The site on this bacterial DNA-binding transcriptional regulator of the ArsR family posed a problem of mixed chemistry. Its largely helical surface carried aliphatic and aromatic side chains beside polar and charged ones, so a binder had to cover nonpolar groups without stranding polar ones away from water. The binder was a nanobody of 116 residues. All structures and effects on binding described here were predicted by computation, not measured in a laboratory.

Target sequence: MPELLPQPTREEIDLSVVFSTLSDPLRRTAIAFLATLPDYEERNCVSFGFPVAKASLTHHFKILREAGLISQIDYGNRRASSLRRDDIEARFPGLLAMLTDELNREGGIEKAVNSAGKR

Starting nanobody: EVQLVESGGGLVQAGGSLGLSCSASGLTFFIAVMGWYRQAPGKQREFVARILPNGNAYYADTVKGRFTISRDNAKNTVYLQMNSLKPEDTAVYYCSSLTIFLQRYWGQGTLVTVSS

Here is the predicted structure of the unmutated complex.
């Protein structure tokens, strides 16, 4: 059986953890990308067909999940991730819009790439 | 391994039209930002168009109104329809993908020549 990985409840999502999580430009941009998806495509589950053993990617997804920003389902040899849009909008109205607006600004994608690559 | 393969380049008269396509493999296509860049001889590679996962498209000022980018997530393919072509559109056109964690990949390029 597929397993939903551990995550905080909506009420347990903590603002300080969310800010700390999103201070990383890779995680912030990933959330912005997920937020651009139509809601019905999120119900069909975003599947990241990367090997589970890619530790750096697994680490980023774990941090996002434990912050309450994504849900993950484990199928054994792959994981499917989805944005917890309703929970985020309930706790932090307008946060996702701010992230997508920044991504959509002229040069925003190039700026995100440059910021991530500098580290 | 990510692979981006462009097709559709060729010779076309000024005022004409040409459609480019780019097939992607080895990546999770529907969450990627796809795009087209071009490089004319002796010039730096420049942005032409990009399309976000949700279908929102963005264009360089020099091609707005003449070029249309689109994507077909079922076919893992991005397209560039180029209308009202001008000699200054002559360039090698490159497909590009930007993954969710900001890794960028490039195709081999396809040559478009617009004769006057």

Numbering runs sequentially along each chain rather than by an antibody scheme. Initially, the binder's CDR1 loop lay against target F33, L37, V46 and F48. CDR2 met target T36, N104, I109 and E110, while I100, F101 and L102 of CDR3 covered a nonpolar surface that included target L26, A30, F61 and V113.

## Design 1: F29D

Binder F29, in CDR1, had no stable contact with the target. Its replacement by aspartate was disfavored by the calculation, and the starting design was kept. No reliable binding arrangement emerged, so contacts could not explain the loss.

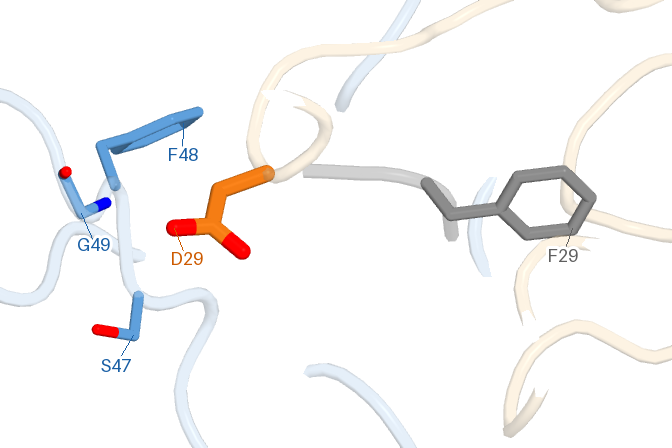
F29D overlaid on the earlier pose near target S47, F48 and G49, with the old side chain gray, the new one orange and target residues blue. Only one of the repeated predictions is pictured each time, with dashes for its possible hydrogen bonds; a bond that most other predictions lack is treated as absent in the text.

## Design 2: Y58F

In CDR2, Y58 rested against target N104 and hydrogen-bonded to it. The predicted effect of removing its hydroxyl was positive, making this the best design so far. F58 lay against target N104 and E106, while binder N54 and N56 gained hydrogen bonds to target N104. Losing the hydroxyl may have let the loop settle differently around that residue.

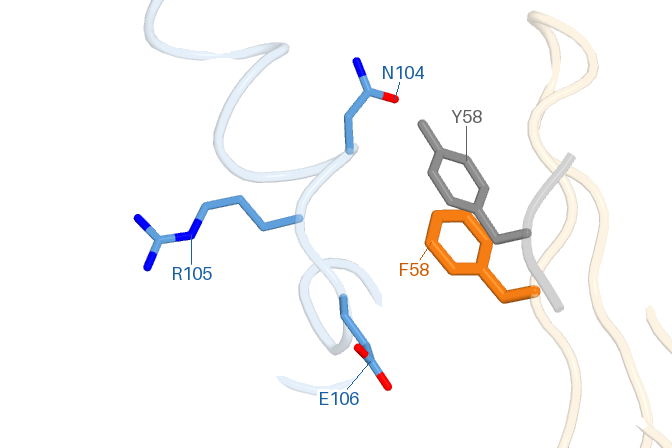
Y58F beside target N104, R105 and E106.

## Design 3: F30W/V33F/L102Q

In CDR1, F30 touched target L37 and V46, and V33 touched target F33. In CDR3, L102 covered target L26, T29, F33 and V113. The calculation strongly disfavored the combined replacements and could not place the binder reliably. Crowding by the larger rings or burial of a polar glutamine could have been responsible.

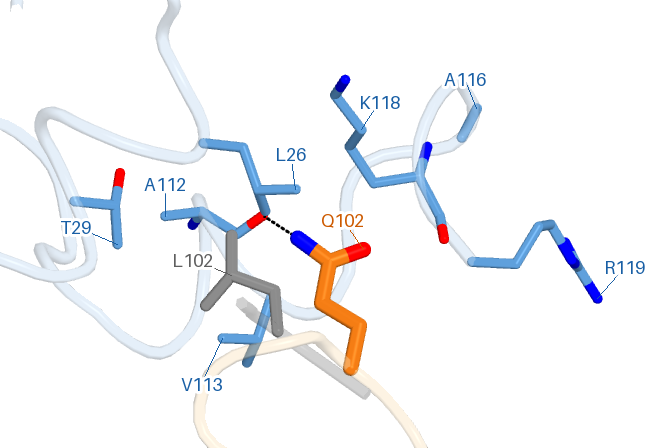
L102Q among target residues including L26, T29, A112 and V113.

## Design 4: T28N/F30Y/T99Q

In CDR1, T28 met target F48 and hydrogen-bonded to the backbone of target G49, while F30 met target L37 and V46. T99 of CDR3 only grazed target F33. Replacing them together had a large negative predicted effect, leaving no dependable model of the complex. Added polar bulk may have suited this nonpolar surface poorly, but no single replacement could be blamed.

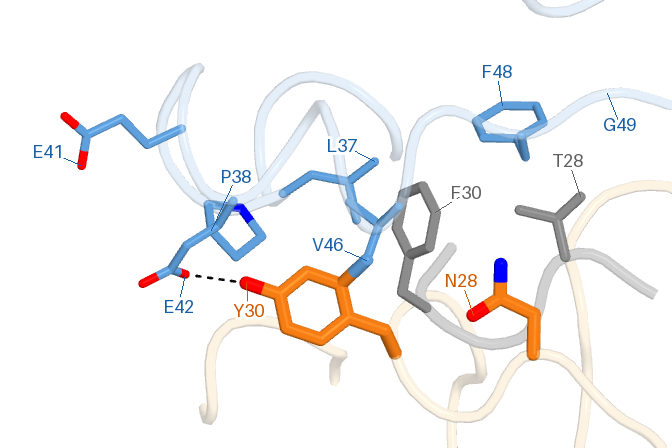
F30Y and T28N near target residues including L37, V46, F48 and G49.

## Design 5: T28S

Serine removed a methyl group from binder T28, which contacted target F48 and G49. The predicted effect was neutral, and threonine stayed. S28 only brushed those residues, binder L52 left target I109, and binder N54 and N56 lost their hydrogen bonds to target N104. These contacts apparently contributed little on balance.

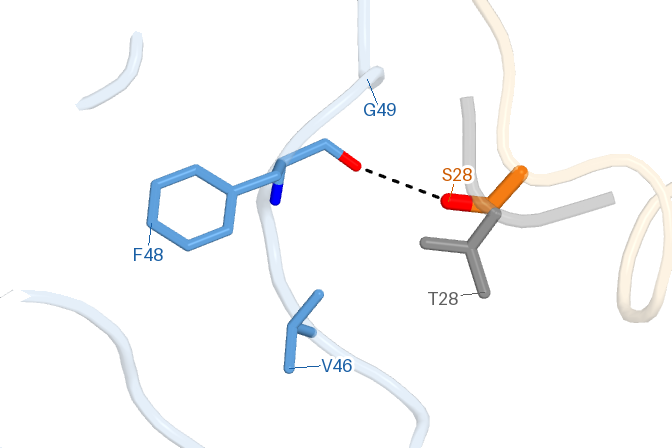
T28S beside target V46, F48 and G49.

## Design 6: P53V

P53 of CDR2 made only glancing contact with target T36 and L37. Valine was favored by the calculation and joined Y58F in the best design so far. V53 fitted against both target residues, probably because its branched side chain reached nonpolar surface that the proline ring could not. The gain came although binder N54 and N56 lost their hydrogen bonds to target N104.

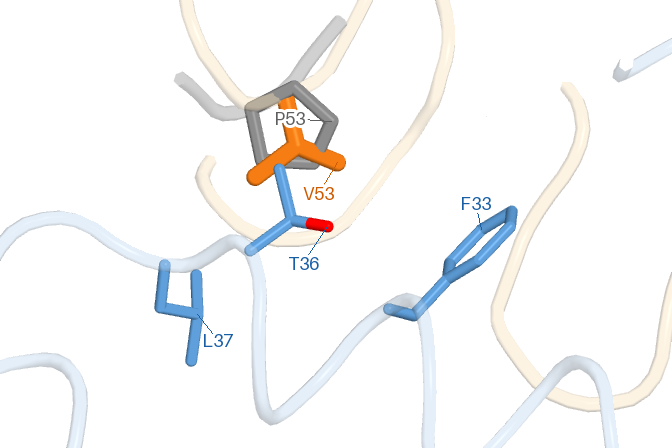
P53V beside target F33, T36 and L37.

## Design 7: L98R

Arginine replaced L98 of CDR3, which lay against target V113. This design was strongly disfavored by the calculation, and its bound position was uncertain. A long, charged side chain was probably hard to accommodate against a nonpolar patch.

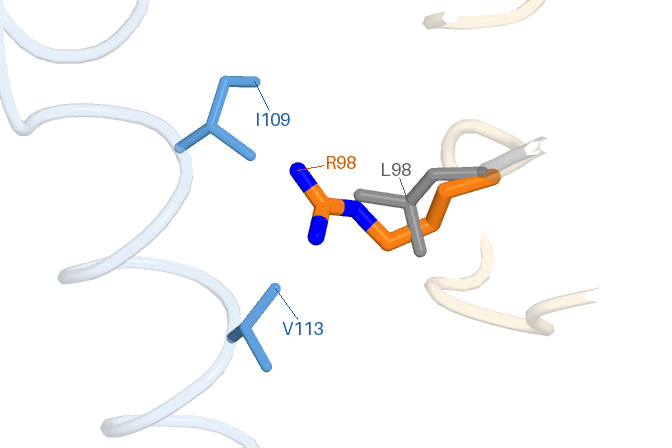
L98R overlaid on the earlier pose near target I109 and V113.

## Design 8: N56D

N56 of CDR2 had no persistent target contact at this stage. For aspartate, a residue of nearly the same shape, the predicted effect was strongly negative. No trustworthy complex was available to show why, although the new charge might have been repelled by target E106 or poorly solvated near target N104.

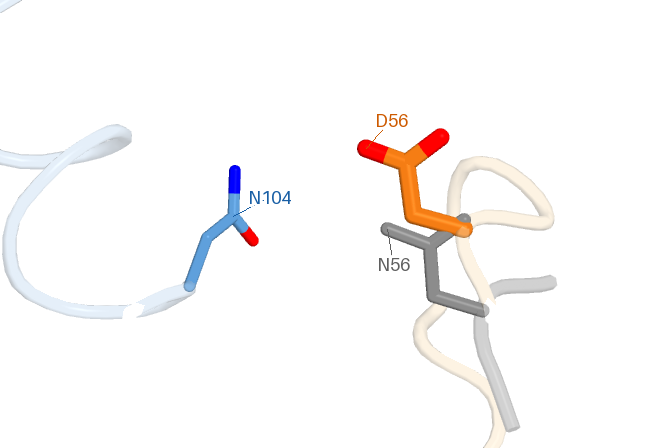
N56D near target N104.

## Design 9: F58I

Binder F58 now rested on target R105 and E106. The calculation disfavored isoleucine in its place. I58 made only a faint contact with target N104, suggesting that a branched aliphatic group spanned this edge of the site less well than a flat ring.

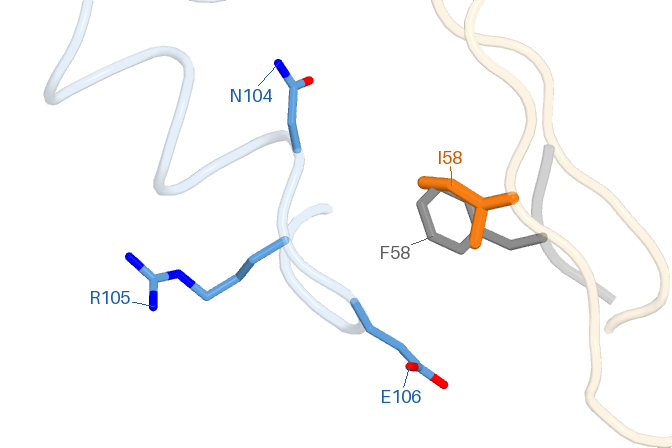
F58I beside target N104, R105 and E106.

## Design 10: I31Y

I31 of CDR1 sat against target F33, L34 and L37. Exchanging it for tyrosine had a large negative predicted effect. The binder could not be positioned with confidence, perhaps because the long, hydroxyl-tipped ring did not fit this nonpolar space.

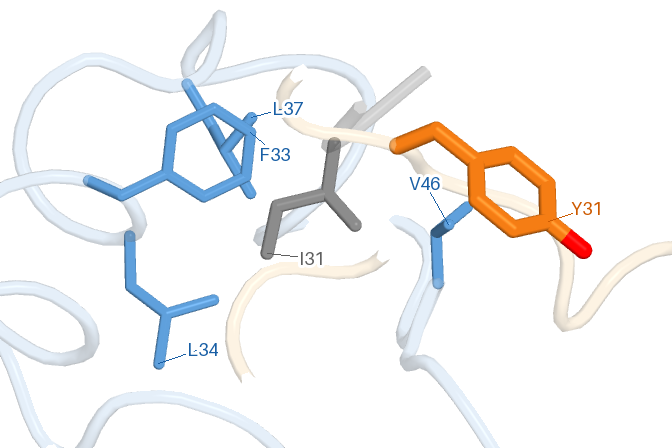
I31Y among target F33, L34, L37 and V46.

## Design 11: I31Q

The same isoleucine, against target F33, L34 and L37, was next replaced by glutamine. This too was strongly disfavored by the calculation and gave no reliable complex. Since glutamine is flexible, ring bulk could not explain both results. Bringing a polar group into a nonpolar patch was a plausible shared cause.

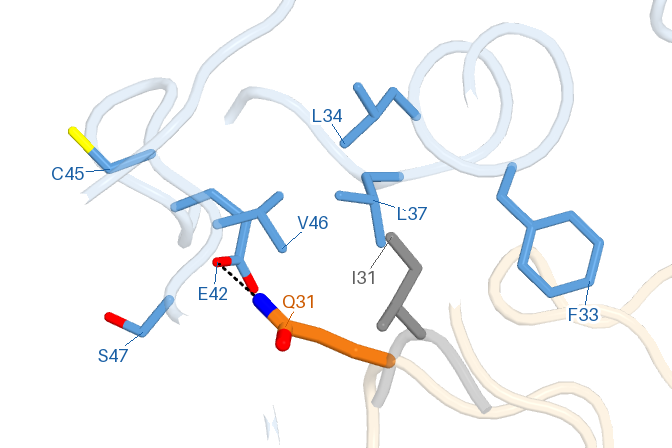
I31Q among target residues including F33, L34, L37 and V46.

## Design 12: F29D/A32P/F58H

Neither F29 nor A32 of CDR1 touched the target consistently, whereas F58 of CDR2 lay on target R105 and E106. The combination was favored by the calculation, and all three replacements were carried forward.

P32 settled against target F33, D29 skimmed target V46 and S47, and H58 lightly touched target N104, R105 and E106. Binder F30 gained target F33 and L34, while binder I31 lost those residues and target L37. Binder N56 regained its hydrogen bond to target N104. CDR1 thus appeared to have rearranged, although this design alone could not apportion credit. Notably, the favored set included F29D, which had been disfavored on its own.

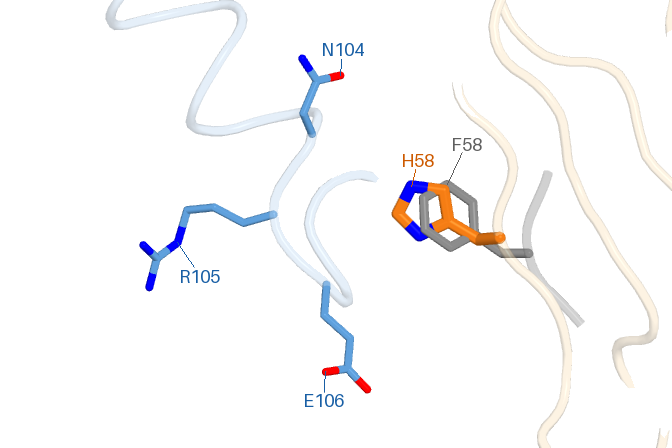
F58H beside target N104, R105 and E106.

## Design 13: P32A

Binder P32, resting on target F33, was returned to alanine while D29 and H58 remained. The predicted effect was strongly negative, showing that proline mattered in this background. A32 still touched target F33, and binder I100 now did too, but binder F30 lost target F33 and L34, and binder N56 lost its hydrogen bond to target N104. Because proline restricts backbone rotation, it had probably helped hold CDR1 in a shape that presented F30 well.

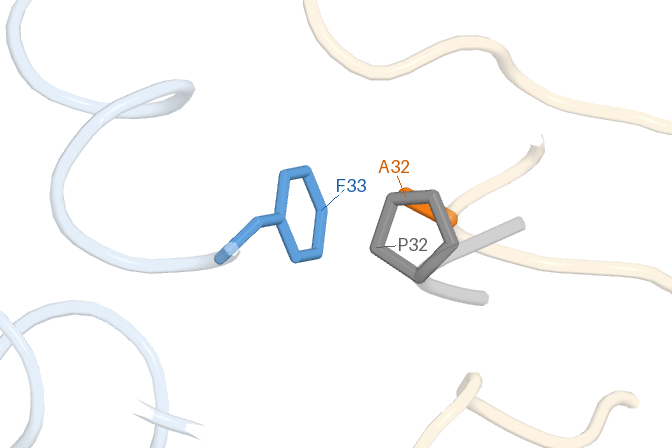
P32A beside target F33.

## Design 14: F30L

Binder F30 spanned target F33, L34, L37 and V46. Leucine at this position was strongly disfavored by the calculation. L30 only grazed target L34, L37 and V46, and a new contact between binder I100 and target F33 did not compensate. Nonpolar character alone seemed insufficient without the reach and breadth of the phenyl ring.

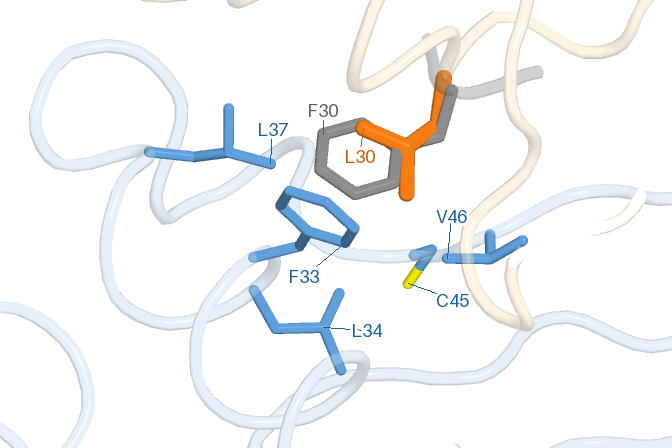
F30L among target F33, L34, L37, C45 and V46.

## Design 15: R50S/N54R/L102F

In CDR2, R50 lay along target I109 and E110 and formed a salt bridge with the latter, while N54 touched target T36. L102 of CDR3 covered target L26, T29, F33, A112 and V113. Together the replacements had a large negative predicted effect, and no credible bound arrangement was found. Removal of the salt bridge partner, a misplaced charge and crowding in CDR3 were all possible causes.

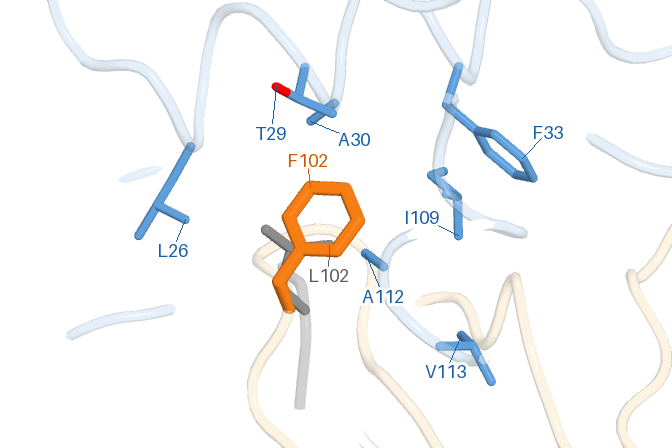
L102F among target residues including L26, T29, F33, A112 and V113.

## Design 16: L98P

Binder L98 by now touched target I109 and V113 only lightly. The calculation strongly disfavored proline there and left the complex poorly defined. Proline lacks a backbone amide hydrogen and may have distorted the base of CDR3. Taken with L98R, this suggested that leucine supported the loop as well as facing the target.

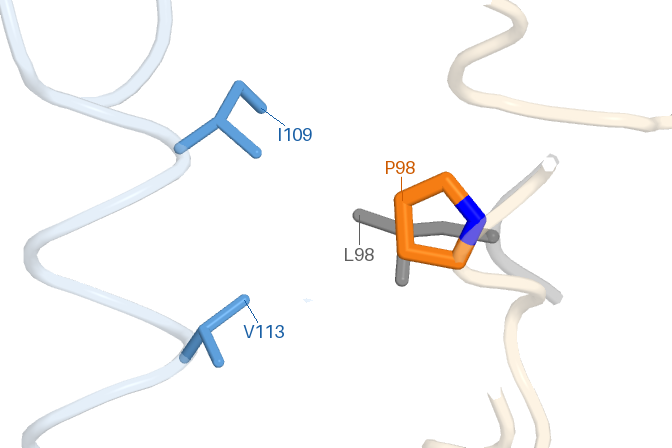
L98P overlaid on the earlier pose near target I109 and V113.

## Design 17: D29E

Glutamate lengthened the side chain of binder D29, which skimmed target V46 and S47. The prediction was essentially unchanged, and aspartate was retained. E29 had no lasting target contact, binder L98 closed against target V113, and binder N56 lost its hydrogen bond to target N104. Side-chain length apparently mattered little at this peripheral position.

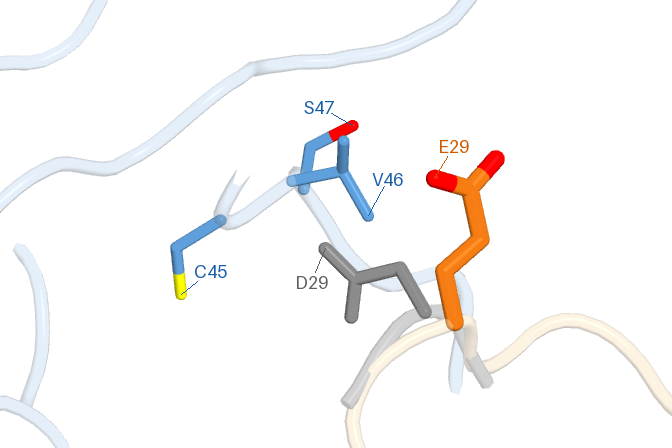
D29E near target C45, V46 and S47.

## Design 18: P32I

Isoleucine replaced binder P32, which lay against target F33. The predicted effect was large and negative, with no reliable placement of the binder. Neither a smaller nor a larger nonpolar residue had substituted for proline, supporting the inference that its backbone constraint was important.

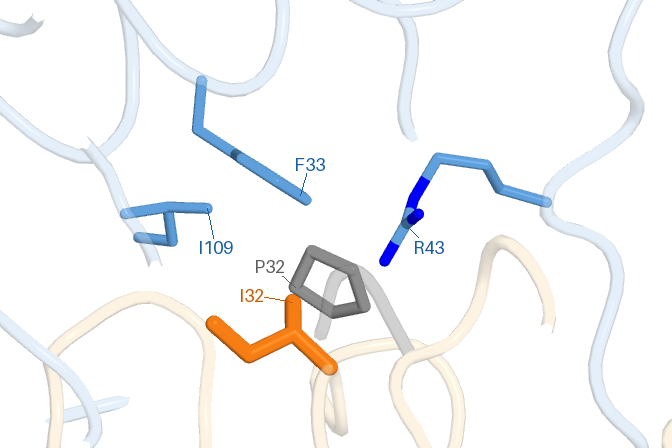
P32I near target F33, R43 and I109.

## What the predictions favored

Design 12 was the best overall, carrying F29D/A32P/P53V/Y58H relative to the start. The calculation strongly favored it over the starting nanobody, although confidence in its modelled interface was only moderate.

Final nanobody: EVQLVESGGGLVQAGGSLGLSCSASGLTDFIPVMGWYRQAPGKQREFVARILVNGNAHYADTVKGRFTISRDNAKNTVYLQMNSLKPEDTAVYYCSSLTIFLQRYWGQGTLVTVSS

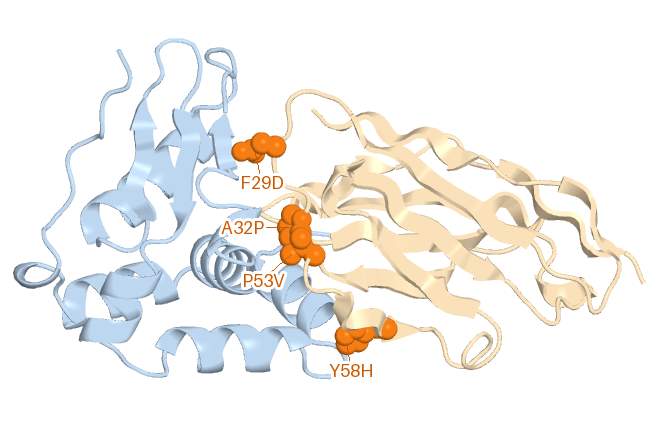
The final complex, with the target pale blue, the binder pale orange and side chains that differ from the start as orange spheres.

The predictions favored a closely fitted nonpolar core. In CDR1, this meant phenylalanine at position 30 against target F33, L34, L37 and V46, with proline at 32 probably setting the loop's shape and V33 touching target F33. In CDR3, I100, F101 and L102 covered the helical surface, with F101 reaching target L57, H60, F61 and L64. These CDR3 residues were never replaced singly, so their importance was inferred mainly from contacts.

In CDR2, valine was preferred to proline at 53, beside target L37, while L52 met target I109 and R50 kept its salt bridge to target E110. At binder position 58, phenylalanine was favored over tyrosine and isoleucine, whereas the final histidine was never assessed alone. Hydrogen bonds to target N104 came and went without consistently tracking the outcome.

The replacements to avoid, according to the calculation, were leucine at binder position 30, tyrosine or glutamine at 31, alanine or isoleucine in place of P32, aspartate at 56, and arginine or proline at 98. The modelled site tolerated conservative changes at its rim, such as T28S and D29E, but favored nonpolar side chains of well-matched shape at its center.